# Mutating an antibody Fv against a DM13 domain

The target is a DM13 domain-containing protein from Gemmatimonas.

Target sequence: MRLIRSIGTLALGVVAACSNAEPPMAPNATPVAPDGSLPNGTGVTASFTRTGYNVTGTATLVIDKGVAQLDFSPDFTIASTPGPFVYLNTDANPNRGQPLRVAALRARTGAQRYTFQVPAGVRYTHVIIWCDPFNVGMAQAVIPPTS

Starting Fv, with heavy (HC) and light (LC) chains each numbered sequentially: VH: EVQLVESGGGLIQPGGSLRLSCVVSGFTSSNPFESWIRQAPGKGLEWVSVIFNNGATSYADSVKGRFTISRDSSQNTLYLQMNSLRAEDTAVYYCARHDEDLYAWGQGTLVTVSS VL: DIQMTQSPSPLSASVGDRVTITCQASQDIGSYVNWYQQKPGKAPKLLIHDASTLEAGVPSRFSGSGSGTDFTFTISSLQPEDIATYYCQQWYSDSLTFGGGTKVEIK

Predicted complex (target, then binder):
């Protein structure tokens, strides 16, 4: 008997099919630096809190020279809904502010990493998980203002 | 154990109205979403409607404007109000509830729309 | 609405055979596909969500794969209790469309 295990699916620049949605799609990003270091050890970590659905874990965001690395902690979990997507934004609601649609959520549990380019001059305050097809909030991590 | 029990099905003439109920028991949650799915006799599954914890709803195009999903949280009961019924609405209607990591279906209730 | 085209239907196989069912979406839906089993006279049961994640308690002979528009559901070794109709469903758009179903029979 075989168990179907978790799938180590590599999500390469998944194109979102949301009609009218216009946040930039996240490209594959380069590694942070040739020696692998992050800038000044300055990753910003915030806990996920629910806006509609149970969530655990933390998000850590590093932005260096227009490239973001977003990590979810190994204890990340989120309740199942149709079509969850990850955003950065300047508001809790991705229908407001300056949303960046990062990617479809890669997994509902476990550590995951998103690497993508970010626009210049936007100070993101929220990492958001959103049930896109029904415009329903799931969870957020509020980024402290020091980054 | 979560259980969902549909009721309110029956025989009705075209143009009539019927309200289905789905009573949910055996768990508590702050953030469910619930759906109606139907299956015409001998046919496949067709999604009908969904309601989320914040009251957001969506409907299949085939029922938009005729059907209304609603919920009475005090009684853990999901409703489907069906107006202007047509012969093609004849089906077994299932309710389903997704509550955190639980996804459960009822046994179905038959609606027959016939002259 | 996103169309989900499911094949084959119906399907006959022998006990022990590898059974493969496919779904094709009319547009890219990422990995947001669920697979259900429905035995006669019963409500559907979710087996696989997000294309490939097996639900708790589902036997390991069931698996799913795919992303984008093409999705595959596999029973690695068909058992008599697997006689059922299998459905895919997209969980990507606000219409939540099902495939037409594949009735699996033992020949």
């Amino acid at each position: 008997m075989r168990l179907i295990r978790s799938i180590g699916t590599l999500a390469l620049g998944v194109v979102a099919a949301c009609s009218n949605a216009e946040p930039p799609m996240a490209p594959n990003a380069t590694p942070v630096a040739p020696d692998g270091s992050l800038p000044n050890g300055t990753g910003v970590t915030a806990s996920f809190t629910r806006t509609g659905y149970n969530v655990t874990g933390t998000a850590t965001l590093v932005i260096d020279k227009g490239v973001a690395q977003l990590d979810f902690s190994p204890d990340f979990t989120i309740a199942s809904t149709p079509g969850p997507f990850v955003y950065l934004n300047t508001d809790a609601n991705p229908n407001r502010g300056q949303p960046l649609r990062v990617a479809a959520l890669r997994a509902r549990t476990g550590a995951q990493r998103y690497t993508f380019q970010v626009p210049a001059g936007v100070r993101y305050t929220h990492v958001i998980i959103w049930c896109d097809p029904f415009n329903v909030g799931m969870a957020q991590a509020v980024i402290p203002p020091t980054s | 154990e979560v259980q969902l029990v549909e009721s309110g099905g029956g025989l009705i003439q075209p143009g009539g109205s019927l309200r289905l109920s789905c009573v949910v028991s055996g768990f508590t949650s702050s953030n469910p979403f619930e759906s109606w799915i139907r299956q015409a006799p001998g046919k496949g599954l067709e999604w009908v409607s969904v309601i989320f914890n914040n009251g957001a709803t969506s409907y299949a195009d085939s029922v938009k404007g005729r059907f209304t999903i609603s919920r009475d949280s005090s009684q853990n009961t999901l409703y489907l109000q069906m107006n202007s019924l047509r012969a093609e609405d004849t089906a077994v209607y299932y309710c389903a509830r997704h509550d955190e990591d639980l996804y459960a279906w009822g046994q179905g209730t038959l609606v027959t729309v016939s002259s | 609405d996103i169309q989900m085209t499911q094949s084959p239907s119906p399907l006959s196989a022998s006990v022990g055979d590898r059974v493969t069912i496919t779904c094709q979406a009319s547009q890219d839906i990422g990995s947001y596909v669920n697979w259900y089993q429905q035995k006669p006279g019963k409500a559907p049961k979710l087996l696989i969500h997000d294309a490939s994640t097996l639900e708790a308690g589902v036997p390991s002979r069931f698996s799913g794969s795919g992303s984008g528009t093409d999705f595959t559901f596999t029973i690695s070794s068909l058992q008599p209790e697997d006689i059922a109709t299998y459905y895919c469903q997209q969980w990507y758009s606000d219409s939540l469309t099902f495939g037409g179903g594949t009735k699996v029979e033992i020949k």

All structures and outcomes here are computed predictions, and none has been tested by experiment.

## 1. LC Y32F

LC Y32F is predicted to improve binding. In CDR-L1, the tyrosine lies against target G83, P84 and A104 and hydrogen-bonds to the backbone of P84 and L105. Phenylalanine gives up those bonds and rests against P84 and L105. The pose shifts, and among other changes HC E100 gains a salt bridge to target R50 while HC N53 loses its bond to target G52. Removing the hydroxyl may let the Fv settle more favorably. This mutant becomes the incumbent.

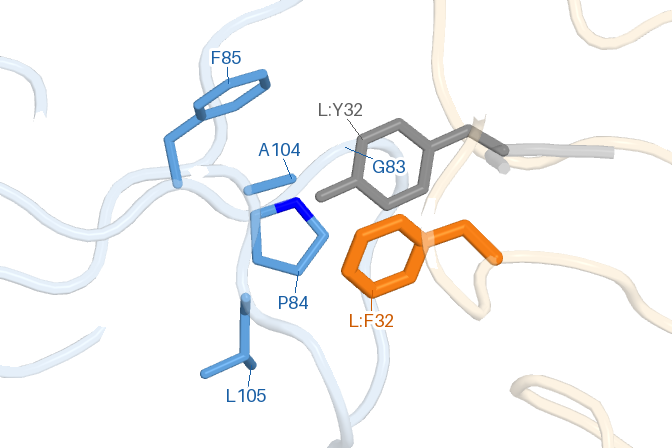
LC Y32F beside target G83, P84, A104 and L105, with the old side chain gray, the new one orange and target residues blue. These views use one predicted model apiece and draw its polar contacts as dashes; the text goes by what most predictions agree on, which may be fewer bonds.

## 2. HC E100W, LC F32Y

Together, HC E100W and LC F32Y are predicted to impair binding severely. In the incumbent, HC E100 of CDR-H3 pairs with target R50 and bonds to the backbone of target N54. The mutant cannot be placed reliably, so its contacts are unknown. LC F32Y merely restores the starting residue, which suggests that the bulky tryptophan fits this polar site poorly. Neither mutation is kept.

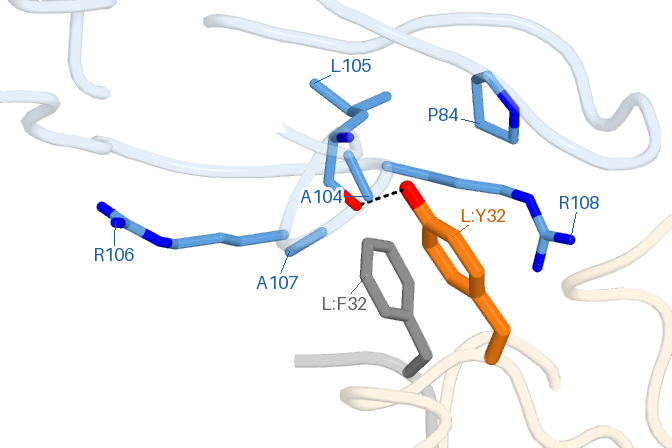
LC F32Y with target P84 and the stretch from A104 to R108.

## 3. HC N31L, LC L96V

HC N31L with LC L96V is predicted to impair binding sharply. Leucine cannot reproduce the side-chain hydrogen bond from HC N31, in CDR-H1, to the target G52 backbone. Valine shortens a CDR-L3 side chain that touches target P82. With no dependable pose for the mutant, neither mutation can be singled out, and the incumbent stands.

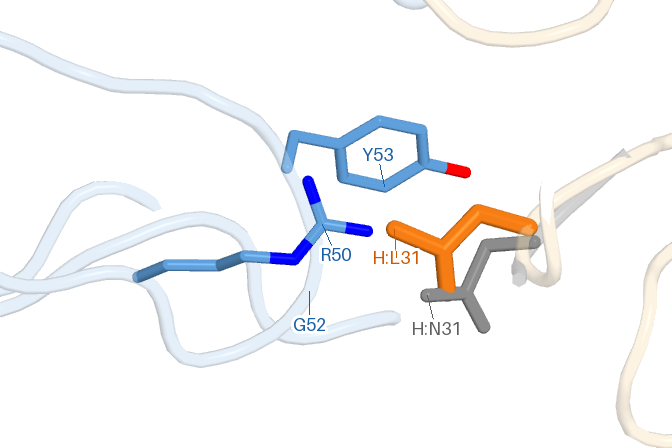
HC N31L laid onto the earlier design's pose, near target R50, G52 and Y53.

## 4. HC N31F, LC D28L, LC D50T

The combination of HC N31F, LC D28L and LC D50T is predicted to impair binding greatly and is dropped. HC 31 again becomes hydrophobic, and LC 50, in CDR-L2, loses the charge that pairs with target R108. LC D28 has no stable contact to lose. The HC 31 and LC 50 changes are plausible causes, but the mutant's placement is too uncertain to tell.

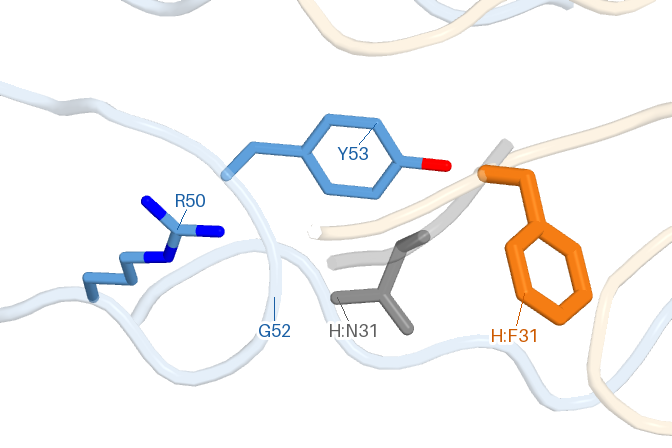
HC N31F with target R50, G52 and Y53.

## 5. LC G30Y, LC W91M, LC S93G

LC G30Y, W91M and S93G are jointly predicted to improve binding. Where glycine only grazes target R106, LC Y30 reaches target F85 and A104. In CDR-L3, M91 gives up the tryptophan's contact with target T81 but keeps P82 and the backbone hydrogen bond to G83. LC 93 stays marginal.

The Fv shifts: HC N31 now bonds to target R50, HC N53 bonds to target G52 and Y53, and HC E100 loses its salt bridge. Added hydrophobic coverage may help, although the mutations are not tested separately. All three enter the incumbent.

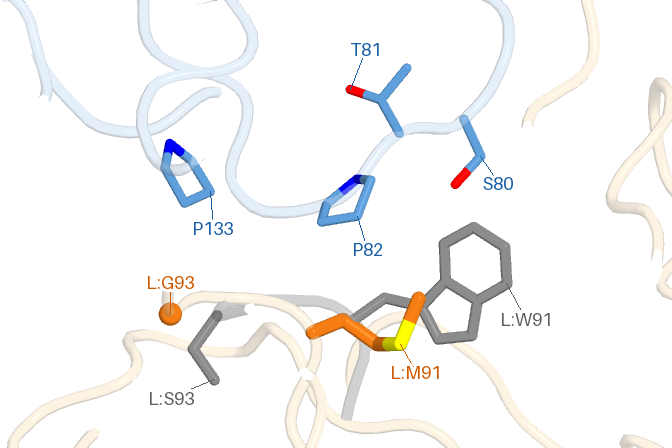
LC W91M and S93G near target S80, T81, P82 and P133.

## 6. HC A56I

HC A56I is predicted to leave binding essentially unchanged. The CDR-H2 alanine only skims target N20, F134 and V136, whereas the larger isoleucine settles against V136. This hydrophobic match brings no clear gain by itself, so the incumbent keeps alanine.

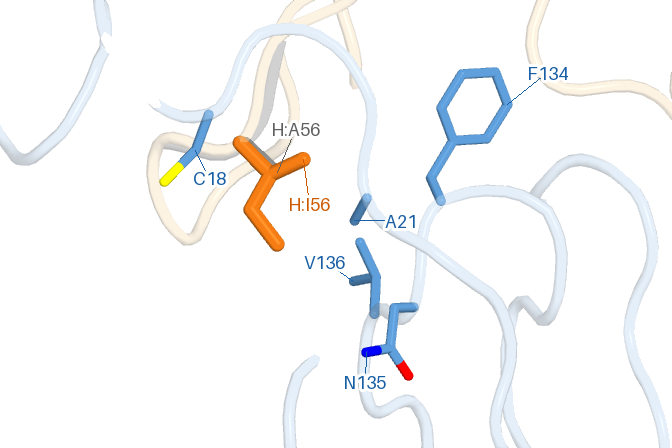
HC A56I near target F134, N135 and V136, with the old binder laid onto the new pose.

## 7. HC F33Y, LC D94S

Predicted binding holds level with HC F33Y and LC D94S. Either ring at HC 33, in CDR-H1, lies against target T81 and P82. At LC 94, in CDR-L3, serine brushes target P133 and F134 much as aspartate does. The similar contacts fit the similar result, and neither mutation is adopted.

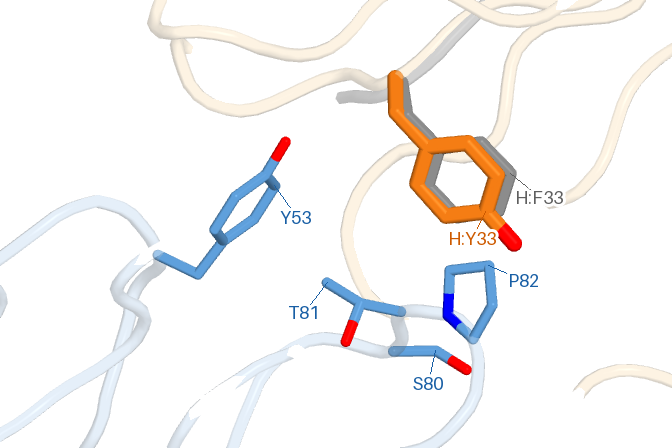
HC F33Y among target Y53, S80, T81 and P82.

## 8. HC A56I, LC Y92M

Pairing HC A56I with LC Y92M is predicted to improve binding. HC I56 again meets target V136, and methionine takes over the CDR-L3 tyrosine's contact with target F85. Elsewhere, HC F33 gains target S80 and HC N54 loses target V136.

Because HC A56I alone is neutral in mutant 6, the gain points to LC Y92M, by itself or in concert with the isoleucine. A flexible nonpolar side chain may fit the target F85 ring better. The new incumbent carries both.

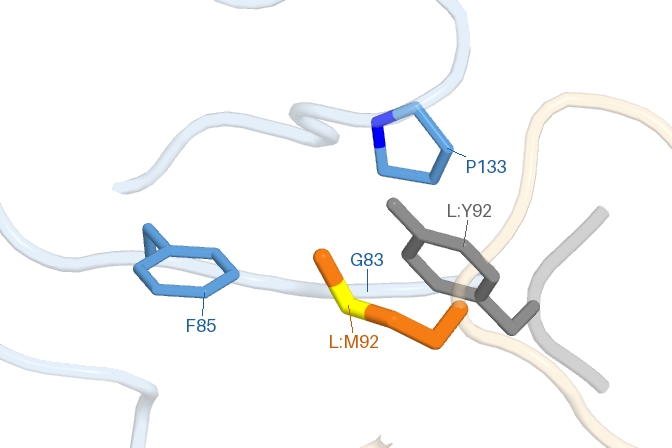
LC Y92M with target G83, F85 and P133.

## 9. HC S30T

HC S30T makes little difference to predicted binding. The CDR-H1 serine sits at the fringe of target R50 and N54, while threonine hydrogen-bonds to R50 through both backbone and side chain. These bonds may do little more than replace bonds to water. Serine stays.

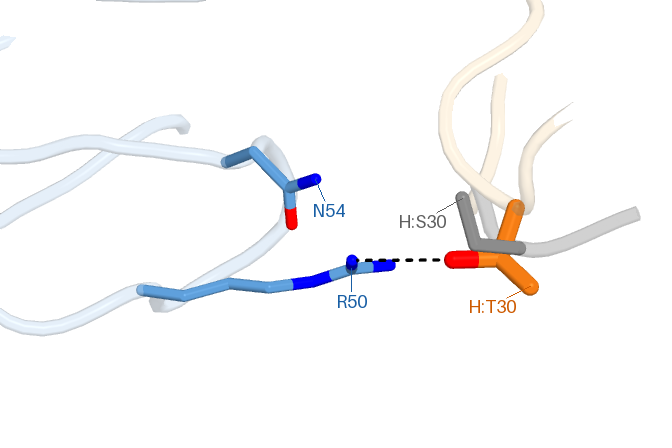
HC S30T beside target R50 and N54.

## 10. HC N31R

With HC N31R, binding is predicted to stay about the same. Arginine loses the asparagine's hydrogen bond to target R50 and makes only glancing contact with R50, G52 and Y53. The backbone bond from HC P32 to target Y53 also goes. These bonds therefore look dispensable, and if HC 31 contributes to the losses in mutants 3 and 4, hydrophobicity is the likelier reason. The incumbent is retained.

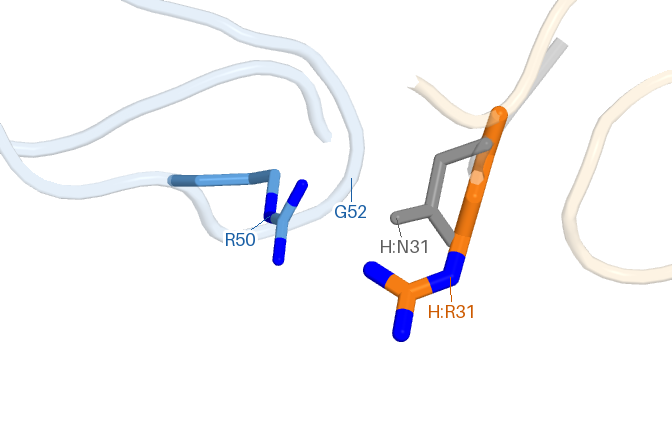
HC N31R near target R50 and G52.

## 11. HC F33K, LC F32H

HC F33K plus LC F32H is predicted to impair binding heavily. In the incumbent, HC F33 covers target S80, T81 and P82, and LC F32 covers target G83, P84, F85 and A104. Lysine instead touches target Y53 and bonds to the S80 backbone, while histidine keeps target P84 and bonds to the L105 backbone.

The pose moves, breaking HC hydrogen bonds to target R50 and Y53 while adding a salt bridge from HC D101 to target R108. The new polar contacts apparently cannot replace the lost nonpolar coverage, though each mutation's share is unknown. Both are discarded.

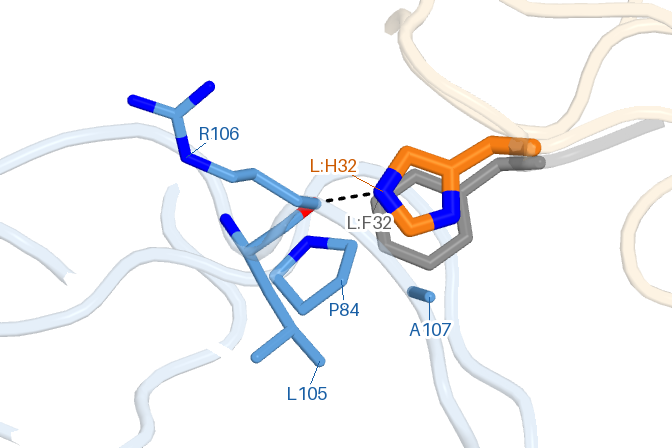
LC F32H near target P84, L105, R106 and A107, with the old binder laid onto the new pose.

## 12. LC S95V

LC S95V is predicted to be neutral for binding. This CDR-L3 serine scarcely reaches target F134, and valine makes no lasting contact, so the side chain probably contributes little. The mutation is not kept.

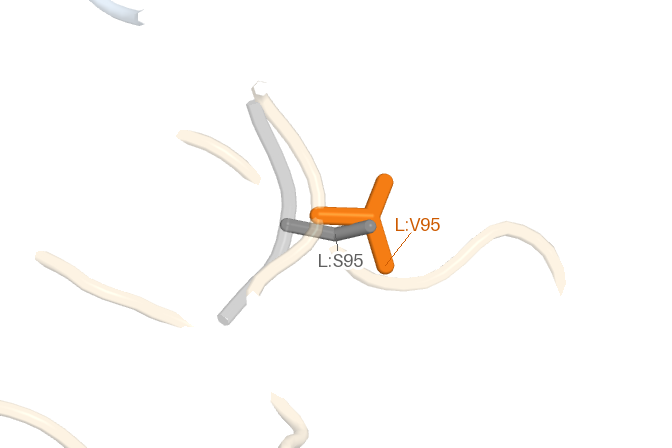
LC S95V, with no target residue near enough to draw.

## 13. HC F33Y

On its own, HC F33Y has no appreciable effect on predicted binding. Tyrosine covers target S80, T81 and P82 just as phenylalanine does. As in mutant 7, the site seems to accept a hydroxyl without rewarding it. The incumbent keeps phenylalanine.

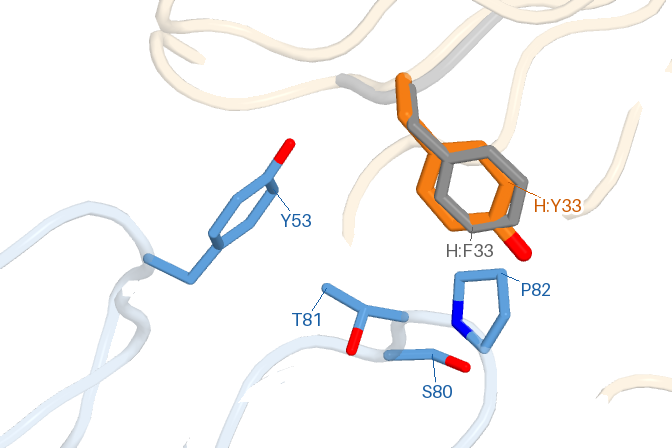
HC F33Y with target Y53, S80, T81 and P82, the old binder laid onto the new pose.

## 14. HC F52V, LC D94N

The mutant carrying HC F52V and LC D94N is predicted to bind about as well as the incumbent. In CDR-H2, F52 spans target P82, C131, F134 and V136, of which valine retains only F134. LC 94 trades a salt bridge with target R5 for contact with target F134, which LC L96 no longer touches. The contacts do not explain why these losses cost so little. Neither mutation goes forward.

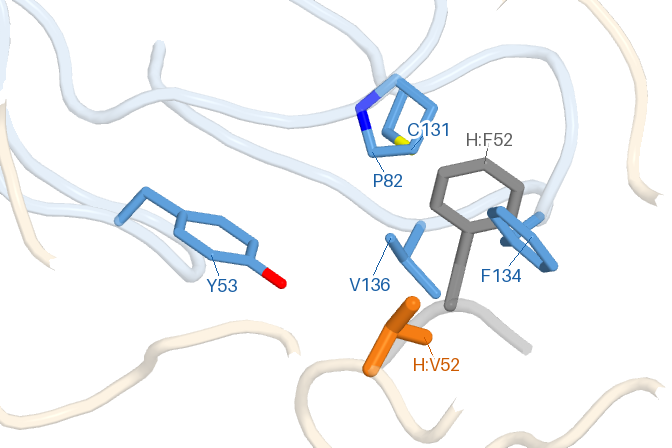
HC F52V among target Y53, P82, C131, F134 and V136.

## 15. HC G55Y, HC S58V, LC D50E

Combined, HC G55Y, HC S58V and LC D50E are predicted to impair binding. In CDR-H2, HC 55 still has no stable target contact and HC 58 still touches target F134. LC E50 preserves the salt bridge to target R108 and also lies against it. Nothing in these contacts accounts for the decline, though losing glycine could strain the loop. The incumbent remains.

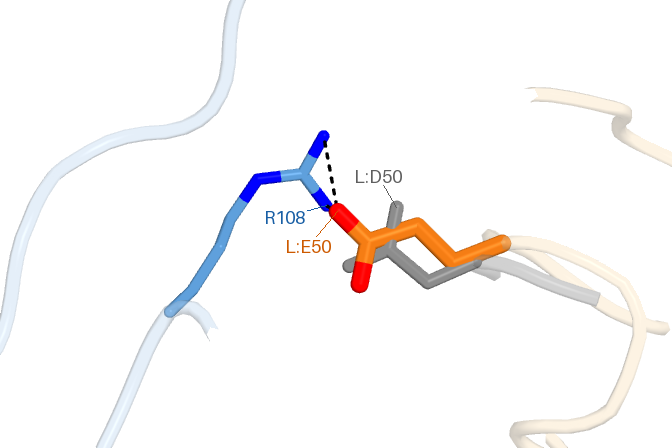
LC D50E beside target R108.

## 16. HC G55R, HC E100R, LC S95T

HC G55R, HC E100R and LC S95T leave predicted binding roughly where it is. Neither HC R55 nor LC T95 engages the target consistently, and HC R100 only brushes target N54, to which the glutamate hydrogen-bonds. In the shifted pose, HC I56 and LC D94 gain target F134, perhaps offsetting HC contacts lost at target G52, Y53 and V136. An acid at HC 100 thus appears unnecessary here. None of the three is kept.

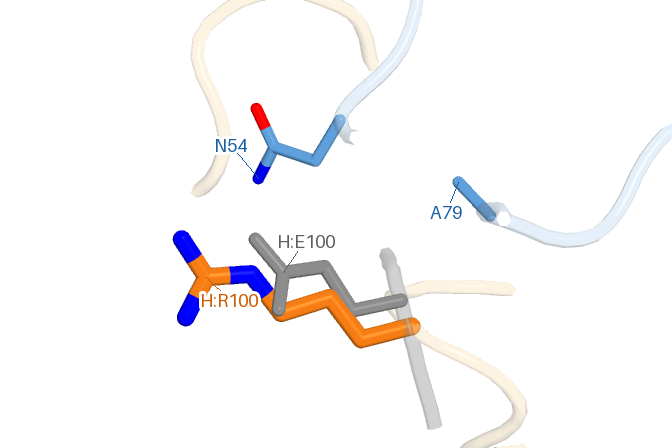
HC E100R near target N54 and A79.

## What the predictions favor

The best design overall is mutant 8, predicted to bind far better than the starting Fv, with a confidently modelled interface. It carries HC A56I and LC G30Y, Y32F, W91M, Y92M and S93G.

Final sequence: VH: EVQLVESGGGLIQPGGSLRLSCVVSGFTSSNPFESWIRQAPGKGLEWVSVIFNNGITSYADSVKGRFTISRDSSQNTLYLQMNSLRAEDTAVYYCARHDEDLYAWGQGTLVTVSS VL: DIQMTQSPSPLSASVGDRVTITCQASQDIYSFVNWYQQKPGKAPKLLIHDASTLEAGVPSRFSGSGSGTDFTFTISSLQPEDIATYYCQQMMGDSLTFGGGTKVEIK

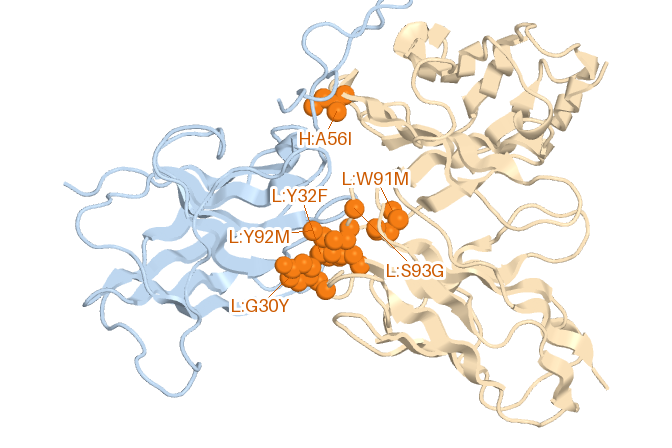
The whole final complex, with the target pale blue, the binder pale orange and side chains that differ from the start as orange spheres.

The predictions chiefly favor nonpolar coverage of the target from S80 to F85, extending to A104. That means phenylalanine or tyrosine at HC 33, phenylalanine over tyrosine at LC 32, and methionine at LC 92. LC Y30 and M91 also line this surface, with M91 bonded backbone to backbone to target G83, but their benefit is seen only as a group with LC G93.

A neighboring patch around target F134 and V136 is met by HC V50, F52, I56 and S58 and LC L96. It appears more forgiving, since valine at HC 52 is tolerated alongside LC D94N. At the polar rim, every incumbent keeps LC D50 for target R108, although its role is never isolated. HC 31 accepts asparagine or arginine, and HC 100 can carry either charge.

The changes to avoid, all tested only in combinations, are polar replacements at HC 33 and LC 32, hydrophobic residues at HC 31, tryptophan at HC 100, and HC G55Y with HC S58V and LC D50E. LC L96V, D28L and D50T remain suspect as well. An extra hydrogen bond at the rim, by itself, brings no clear predicted gain.